# Fitting a helical minibinder to alr1796

The binder covers a patch on the cyanobacterial UPF0102 protein alr1796 where a helical stretch, rich in lysine and arginine, lies beside a strand and a tryptophan-bearing loop. The 63-residue minibinder faces it with its N-terminus and first two helices.

Target sequence: MSHLNIANLGEDFVAQWLQSTGWIILHRQFSCRWGEIDIIAQHTRNNQESILAFVEVKTRSPGNWDDGGRGAITLKKQAKIERTAKIFLAKYPDKAEYICRFDVAIVAYQGISQQDHAAIGEYKFQLQEYIPAAFDCLIY

Starting binder: MKTLEEIYLDLAEVFKADREENGGDDPLDAALIDEILIEVFGKPPDEETRSRFKAAIREVLAQ

Co-folded model of the target and the binder:
Amino acid sequence: MSHLNIANLGEDFVAQWLQSTGWIILHRQFSCRWGEIDIIAQHTRNNQESILAFVEVKTRSPGNWDDGGRGAITLKKQAKIERTAKIFLAKYPDKAEYICRFDVAIVAYQGISQQDHAAIGEYKFQLQEYIPAAFDCLIY
Amino acid sequence: MKTLEEIYLDLAEVFKADREENGGDDPLDAALIDEILIEVFGKPPDEETRSRFKAAIREVLAQ
């Protein structure tokens, strides 16, 4: 079993945030040979069209994040996410009727307790930005 | 809802992209074909399924 790390905690935070805003989490860390998608979620609200979001979570460390690229994902990473999404939709073809969207969630964290990293090490996460439709899908 | 044919064409694009990134000597890499089909359908493919997927791959590669 892999050890839980700060990136996984950031993904947990985003998943909880998505649920609190009306999304249903379908998968966490969906992976195959061709890539990995951090969160797959769907949203149907108030008779609006159903959306299927493939969400990449970017977790920023404290005190040193002047990243010039908020939400930017390399073309190579985008291609991996797109291929993984195609595998997901082939496995679950009923979901292909949803409006597919690739989203990016940027979270920052900081330690709340610094007295004992083994006993009470906690982190406070904050959603810095949620970018719907951060890049286009080539699954048409 | 996608048809099975549309699904195979989508999977053929995954095959093409993998081959473009990773290379290899066999243009119809049988191991890669089976890996994709097992991932999607959860079981070893029969020959009809392989044949349909190979046809979709040839169509995508001809573009």

All structures here are models, and every binding effect is predicted from them rather than measured. Each design adds swaps to the template, the best binder so far. Swaps always refer to binder positions.

## 1. E35R, I36V, V40L

On helix 2, Glu35 forms a salt bridge with target Arg33, Ile36 touches target Trp34, and Val40 rests on target Ile87, Ala90 and Lys91. With these swaps, predicted affinity falls sharply.

The model finds no reliable placement for the binder. A positive charge facing target Arg33 is one suspect, but three simultaneous swaps obscure the cause.

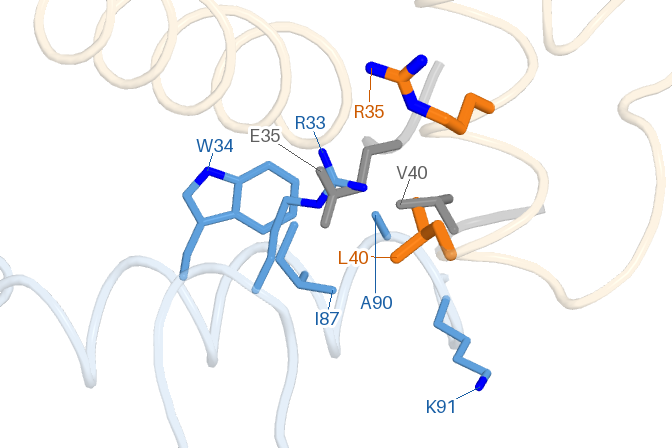
V40L and E35R near target Arg33, Trp34 and Ile87, with old side chains gray, new ones orange and target residues blue. These views use one predicted model apiece and draw its polar contacts as dashes; the discussion ignores those that don't recur across predictions.

## 2. L11E, E35K, V40I

Leu11, on helix 1, shares target Ala90 with Val40, while Glu35 pairs with target Arg33. For this variant, we'd expect much weaker binding than the template's.

Again, the docking is uncertain. Burying a glutamate and reversing a salt bridge could both be costly.

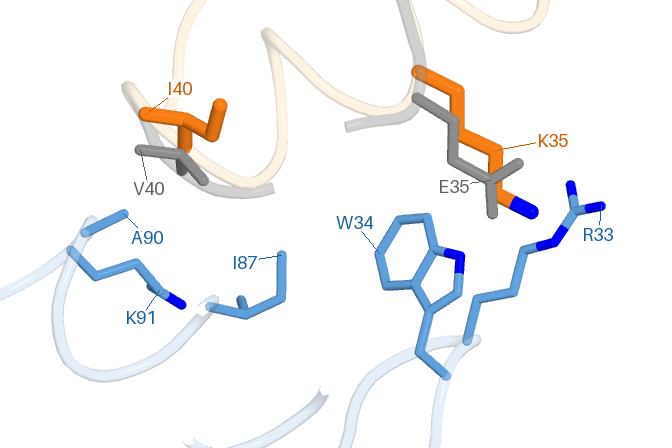
V40I and E35K, overlaid on the template's pose, near target Arg33, Ile87 and Ala90.

## 3. M1S

The N-terminal Met1 lies against target Glu97. Probably, M1S leaves the binder holding the target more tightly.

Ser1 only grazes target Pro93, Asp94 and Glu97, so contacts do not explain the gain, though a small polar residue may suit these acidic surroundings. This becomes the template.

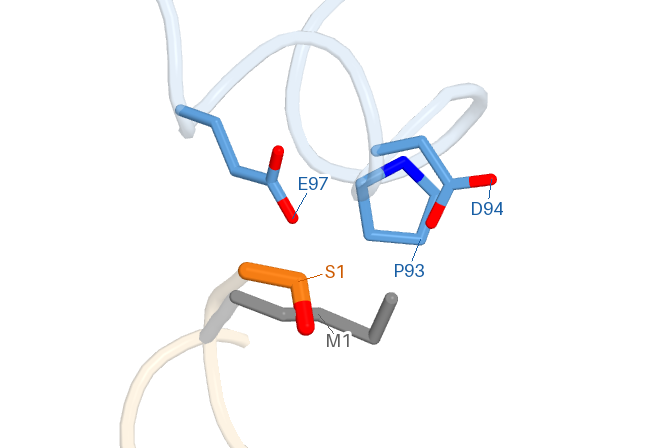
M1S beside target Pro93, Asp94 and Glu97.

## 4. D18H, L32R, E39H

Asp18 pairs with target Arg33 and hydrogen-bonds to target Trp34, which Leu32 also touches. Glu39 contacts target Cys32 and Trp34 and forms a salt bridge with target Lys91. These swaps are expected to weaken the complex greatly.

His18 merely leans on the tryptophan, His39 keeps the cysteine contact and makes a backbone hydrogen bond with the lysine, and Arg32 approaches target Arg33. Two lost salt bridges plus repulsion plausibly explain the drop.

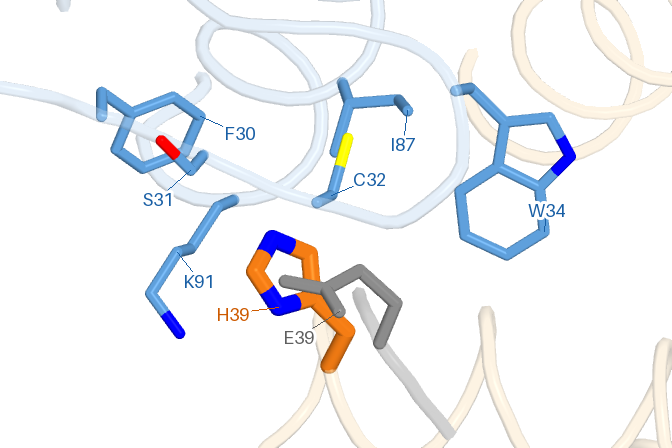
E39H among target Cys32, Trp34 and Lys91.

## 5. E39Q

This swap neutralizes Glu39, the partner of target Lys91, while preserving its shape. Predicted affinity drops.

Gln39 still touches target Cys32 and Trp34, but a backbone hydrogen bond replaces the salt bridge, and Val40 loses contact with the lysine. In this template, the charge appears useful.

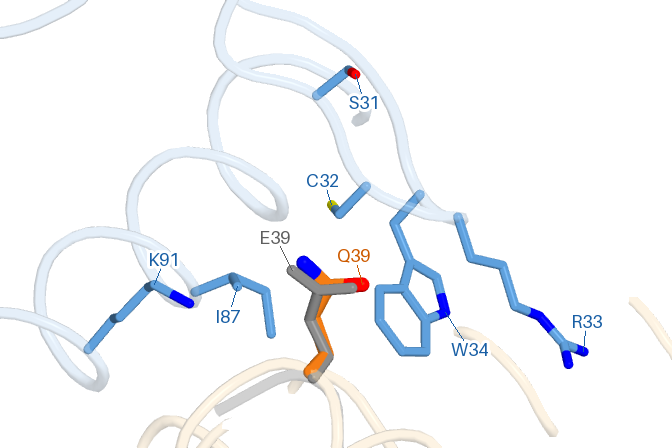
E39Q near target Cys32, Trp34 and Lys91.

## 6. L32N

Leu32 sits on helix 2 against target Trp34. For L32N, we'd expect binding far below the template's.

Asn32 scarcely reaches target Arg33. Asp18 loses its salt bridge and hydrogen bond, and new contacts from binder Phe15 and Asp25 apparently cannot compensate. Leucine probably helps seat its neighbors against the target's loop.

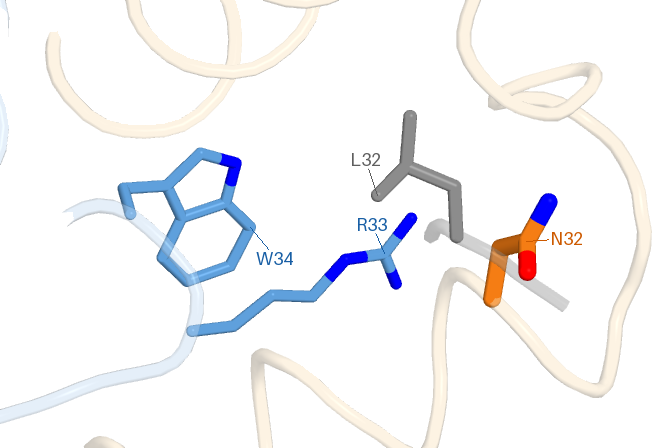
L32N beside target Arg33 and Trp34.

## 7. K2L, F15I, E39Q

Lys2 touches target Ala96, Phe15 has no lasting target contact, and Glu39 pairs with target Lys91. Together, the swaps probably tighten binding.

Leu2 nestles against target Pro93, Ala96 and Tyr140, with a backbone hydrogen bond to the proline. Ile15 reaches target Trp34, and Gln39 hydrogen-bonds to the backbone of target Ser31. Ser1 gains a hydrogen bond to target Asp94, while Asp18 switches from target Arg33 to Arg83.

Since E39Q alone was unfavorable, its companions likely outweigh it or change its setting. All three enter the template.

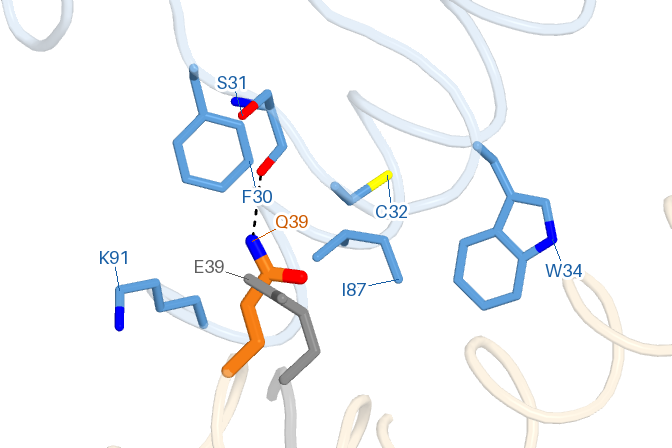
E39Q among target Ser31, Cys32, Ile87 and Lys91.

## 8. A17R, D18E, N22Y

Ala17 and Asn22 brush target Arg83, while Asp18 pairs with it and hydrogen-bonds to target Trp34. This combination is expected to weaken the complex.

Glu18 retains only packing on the tryptophan, and Tyr22 meets target Lys76. Arg17 lands near target Lys86, so repulsion may compound the lost polar bonds.

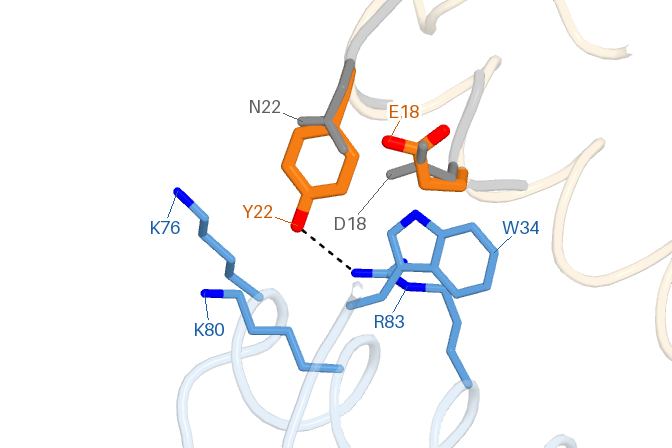
D18E and N22Y near target Trp34, Lys76 and Arg83.

## 9. D18W, L32Q, I36W

Asp18 and Ile36 both contact target Trp34, and Leu32 now lies against target Arg33. With these swaps, predicted affinity plunges.

No dependable pose emerges. Two added tryptophans may crowd the target's own, and a polar residue again replaces Leu32.

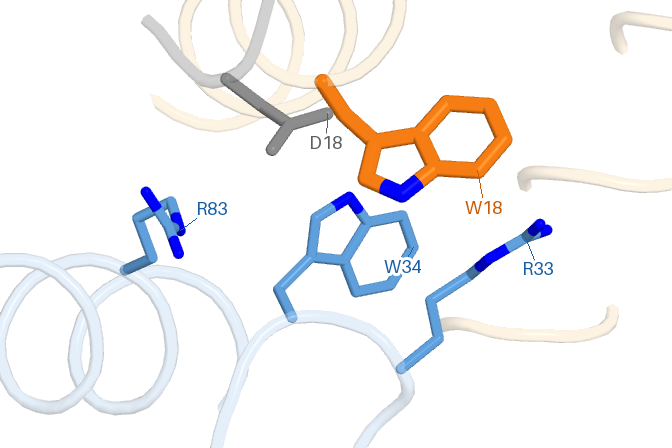
D18W near target Arg33, Trp34 and Arg83.

## 10. L2N, E21R, I36V

Leu2 fills the patch around target Pro93, Glu21 pairs with target Arg83, and Ile36 touches target Trp34. We'd expect this variant to bind much more weakly than the template.

Asn2 barely reaches target Ala96, and Arg21 touches target Ala79 but faces Arg83. Val36 keeps its contact, making lost N-terminal packing and repulsion the likelier causes.

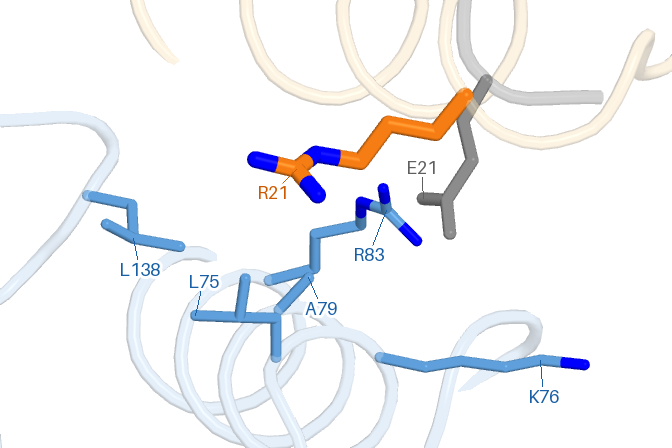
E21R near target Lys76, Ala79 and Arg83.

## 11. D10L, A17S, T49A

Asp10 hydrogen-bonds to target Tyr140, Ala17 grazes target Arg83, and Thr49, on helix 3, makes no steady target contact. These swaps probably leave the binder gripping more tightly.

Leu10 covers target Lys86, Leu89 and Ala90, Ser17 hydrogen-bonds to target Arg83, and Ala49 stays clear of the target. Added nonpolar burial and the new bond may outweigh Asp18's lost salt bridge, though no swap is tested alone. All three join the template.

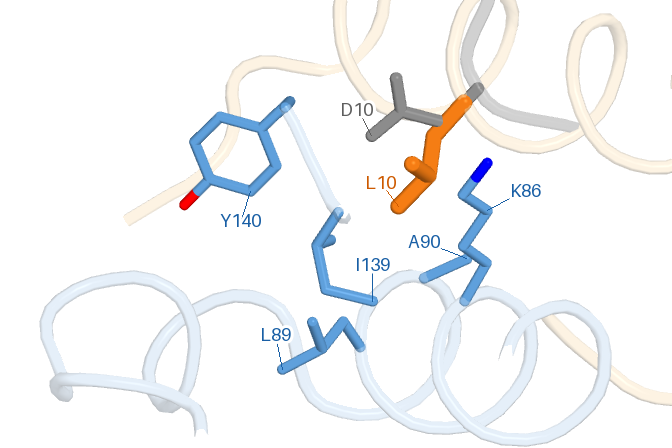
D10L beside target Lys86, Leu89, Ala90 and Tyr140.

## 12. L2E, L32Y, E35R

Leu2 rests on target Pro93, Ala96 and Tyr140, while Leu32 and Glu35 flank target Arg33. The swaps are expected to weaken the complex severely.

Glu2 keeps the packing and hydrogen-bonds to the tyrosine, but loses the backbone bond to the proline. Tyr32 still touches the arginine. Arg35 turns attraction into repulsion, a likely contributor.

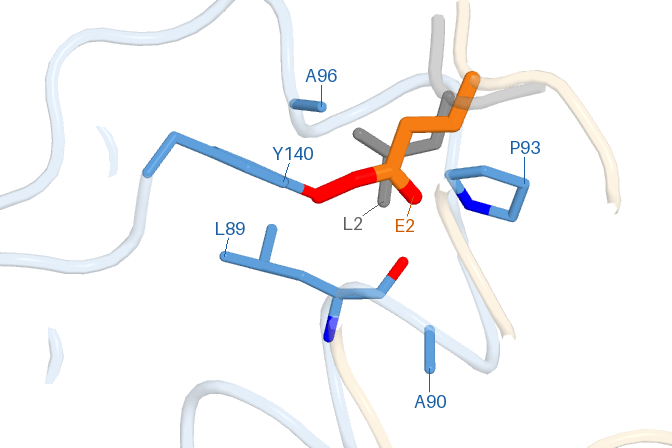
L2E among target Pro93, Ala96 and Tyr140.

## 13. V14L, I36V, Q39A

Val14 sits among target Trp34, Arg83, Lys86 and Ile87. Ile36 touches the same tryptophan, and Gln39 bonds with target Ser31 and Lys91. With these swaps, predicted affinity is roughly preserved.

Leu14 and Val36 keep their partners. Ala39 loses its hydrogen bonds, while Val40 regains target Lys91. Modest size changes seem tolerated, although gains and losses could cancel. The template stays.

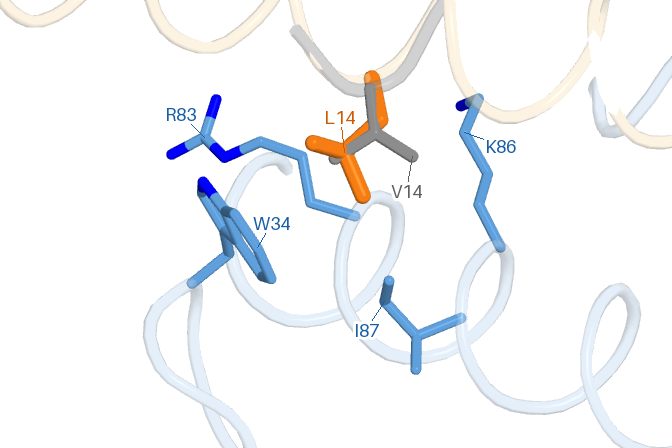
V14L among target Trp34, Arg83, Lys86 and Ile87.

## 14. S17D, E21N, E35K

Ser17 and Glu21 both engage target Arg83, and Glu35 pairs with target Arg33. Here we'd expect weaker binding than the template's.

Asp17 gains a salt bridge to target Arg83 as Asn21 loses one. That roughly even trade casts suspicion on Lys35, which confronts target Arg33.

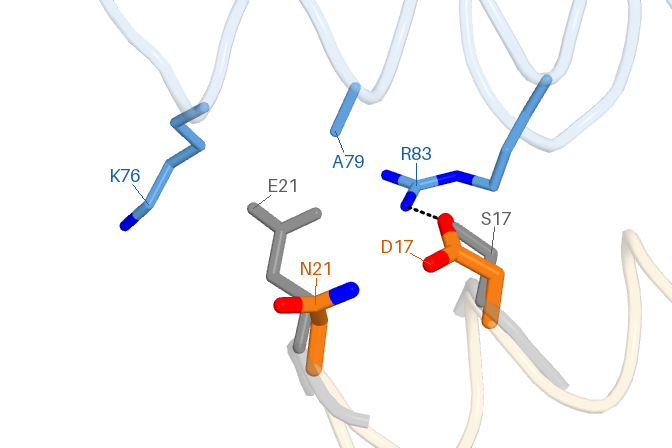
S17D and E21N near target Lys76, Ala79 and Arg83.

## 15. E13D, D18E, E21Q

Glu13 skims target Lys86, Asp18 hydrogen-bonds to target Trp34, and Glu21 pairs with target Arg83. The variant probably binds about as tightly as the template.

Asp13 remains peripheral. Glu18 gives up its hydrogen bond but takes over the salt bridge, while Gln21 hydrogen-bonds to the same arginine. The acid can apparently move between helical turns. The template is kept.

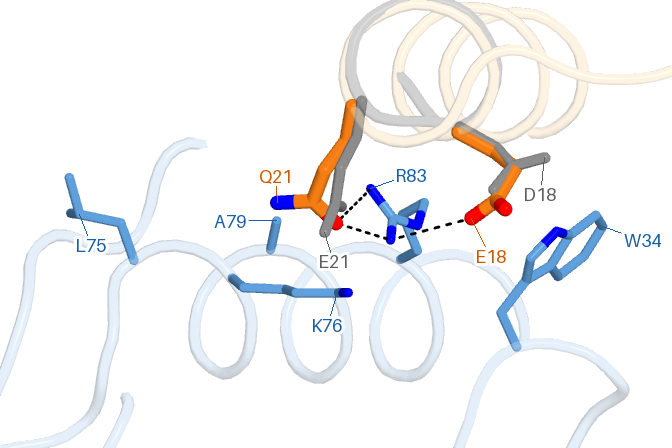
E21Q and D18E near target Trp34, Lys76 and Arg83.

## 16. L2V

Leu2 spans target Pro93, Ala96 and Tyr140. L2V is expected to leave the complex's strength essentially unchanged.

Val2 touches only the proline, and Ser1 lets go of target Asp94. The contacts do not explain why these losses cost so little. Leucine stays.

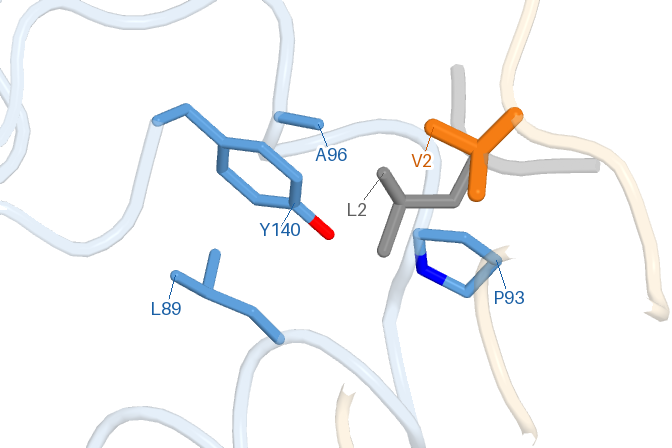
L2V near target Pro93, Ala96 and Tyr140.

## What this target wants from a binder

Design 11 is the best overall, with a confidently modelled interface and far stronger predicted binding than the start. It carries M1S, K2L, D10L, F15I, A17S, E39Q and T49A.

Final binder: SLTLEEIYLLLAEVIKSDREENGGDDPLDAALIDEILIQVFGKPPDEEARSRFKAAIREVLAQ

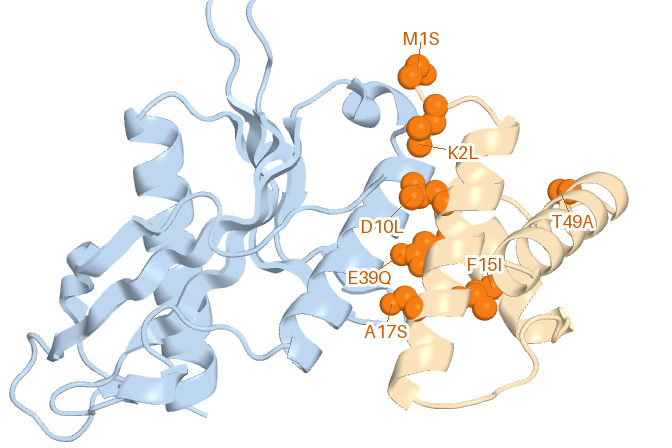
The final complex, with the target pale blue, the binder pale orange and side chains changed from the start as orange spheres.

The predictions favor a nonpolar center, with binder Ile7, Leu10, Leu11 and Val40 around target Ala90, and medium aliphatic side chains at 14 and 36 against target Trp34. At the N-terminus, they favor serine followed by leucine or valine near target Pro93.

Around that center, they favor acidic and polar partners for the target's arginines: Glu35 for Arg33, and Ser17 plus an acid at 18 or 21 for Arg83. Binder position 32 does best as leucine, while 39 depends on context.

Avoid asparagine at 32, which is unfavorable by itself. On the weaker evidence of combined swaps, the predictions also discourage positive charges at 17, 21, 32 and 35, polar residues at 2 and 11, and bulky rings crowding target Trp34.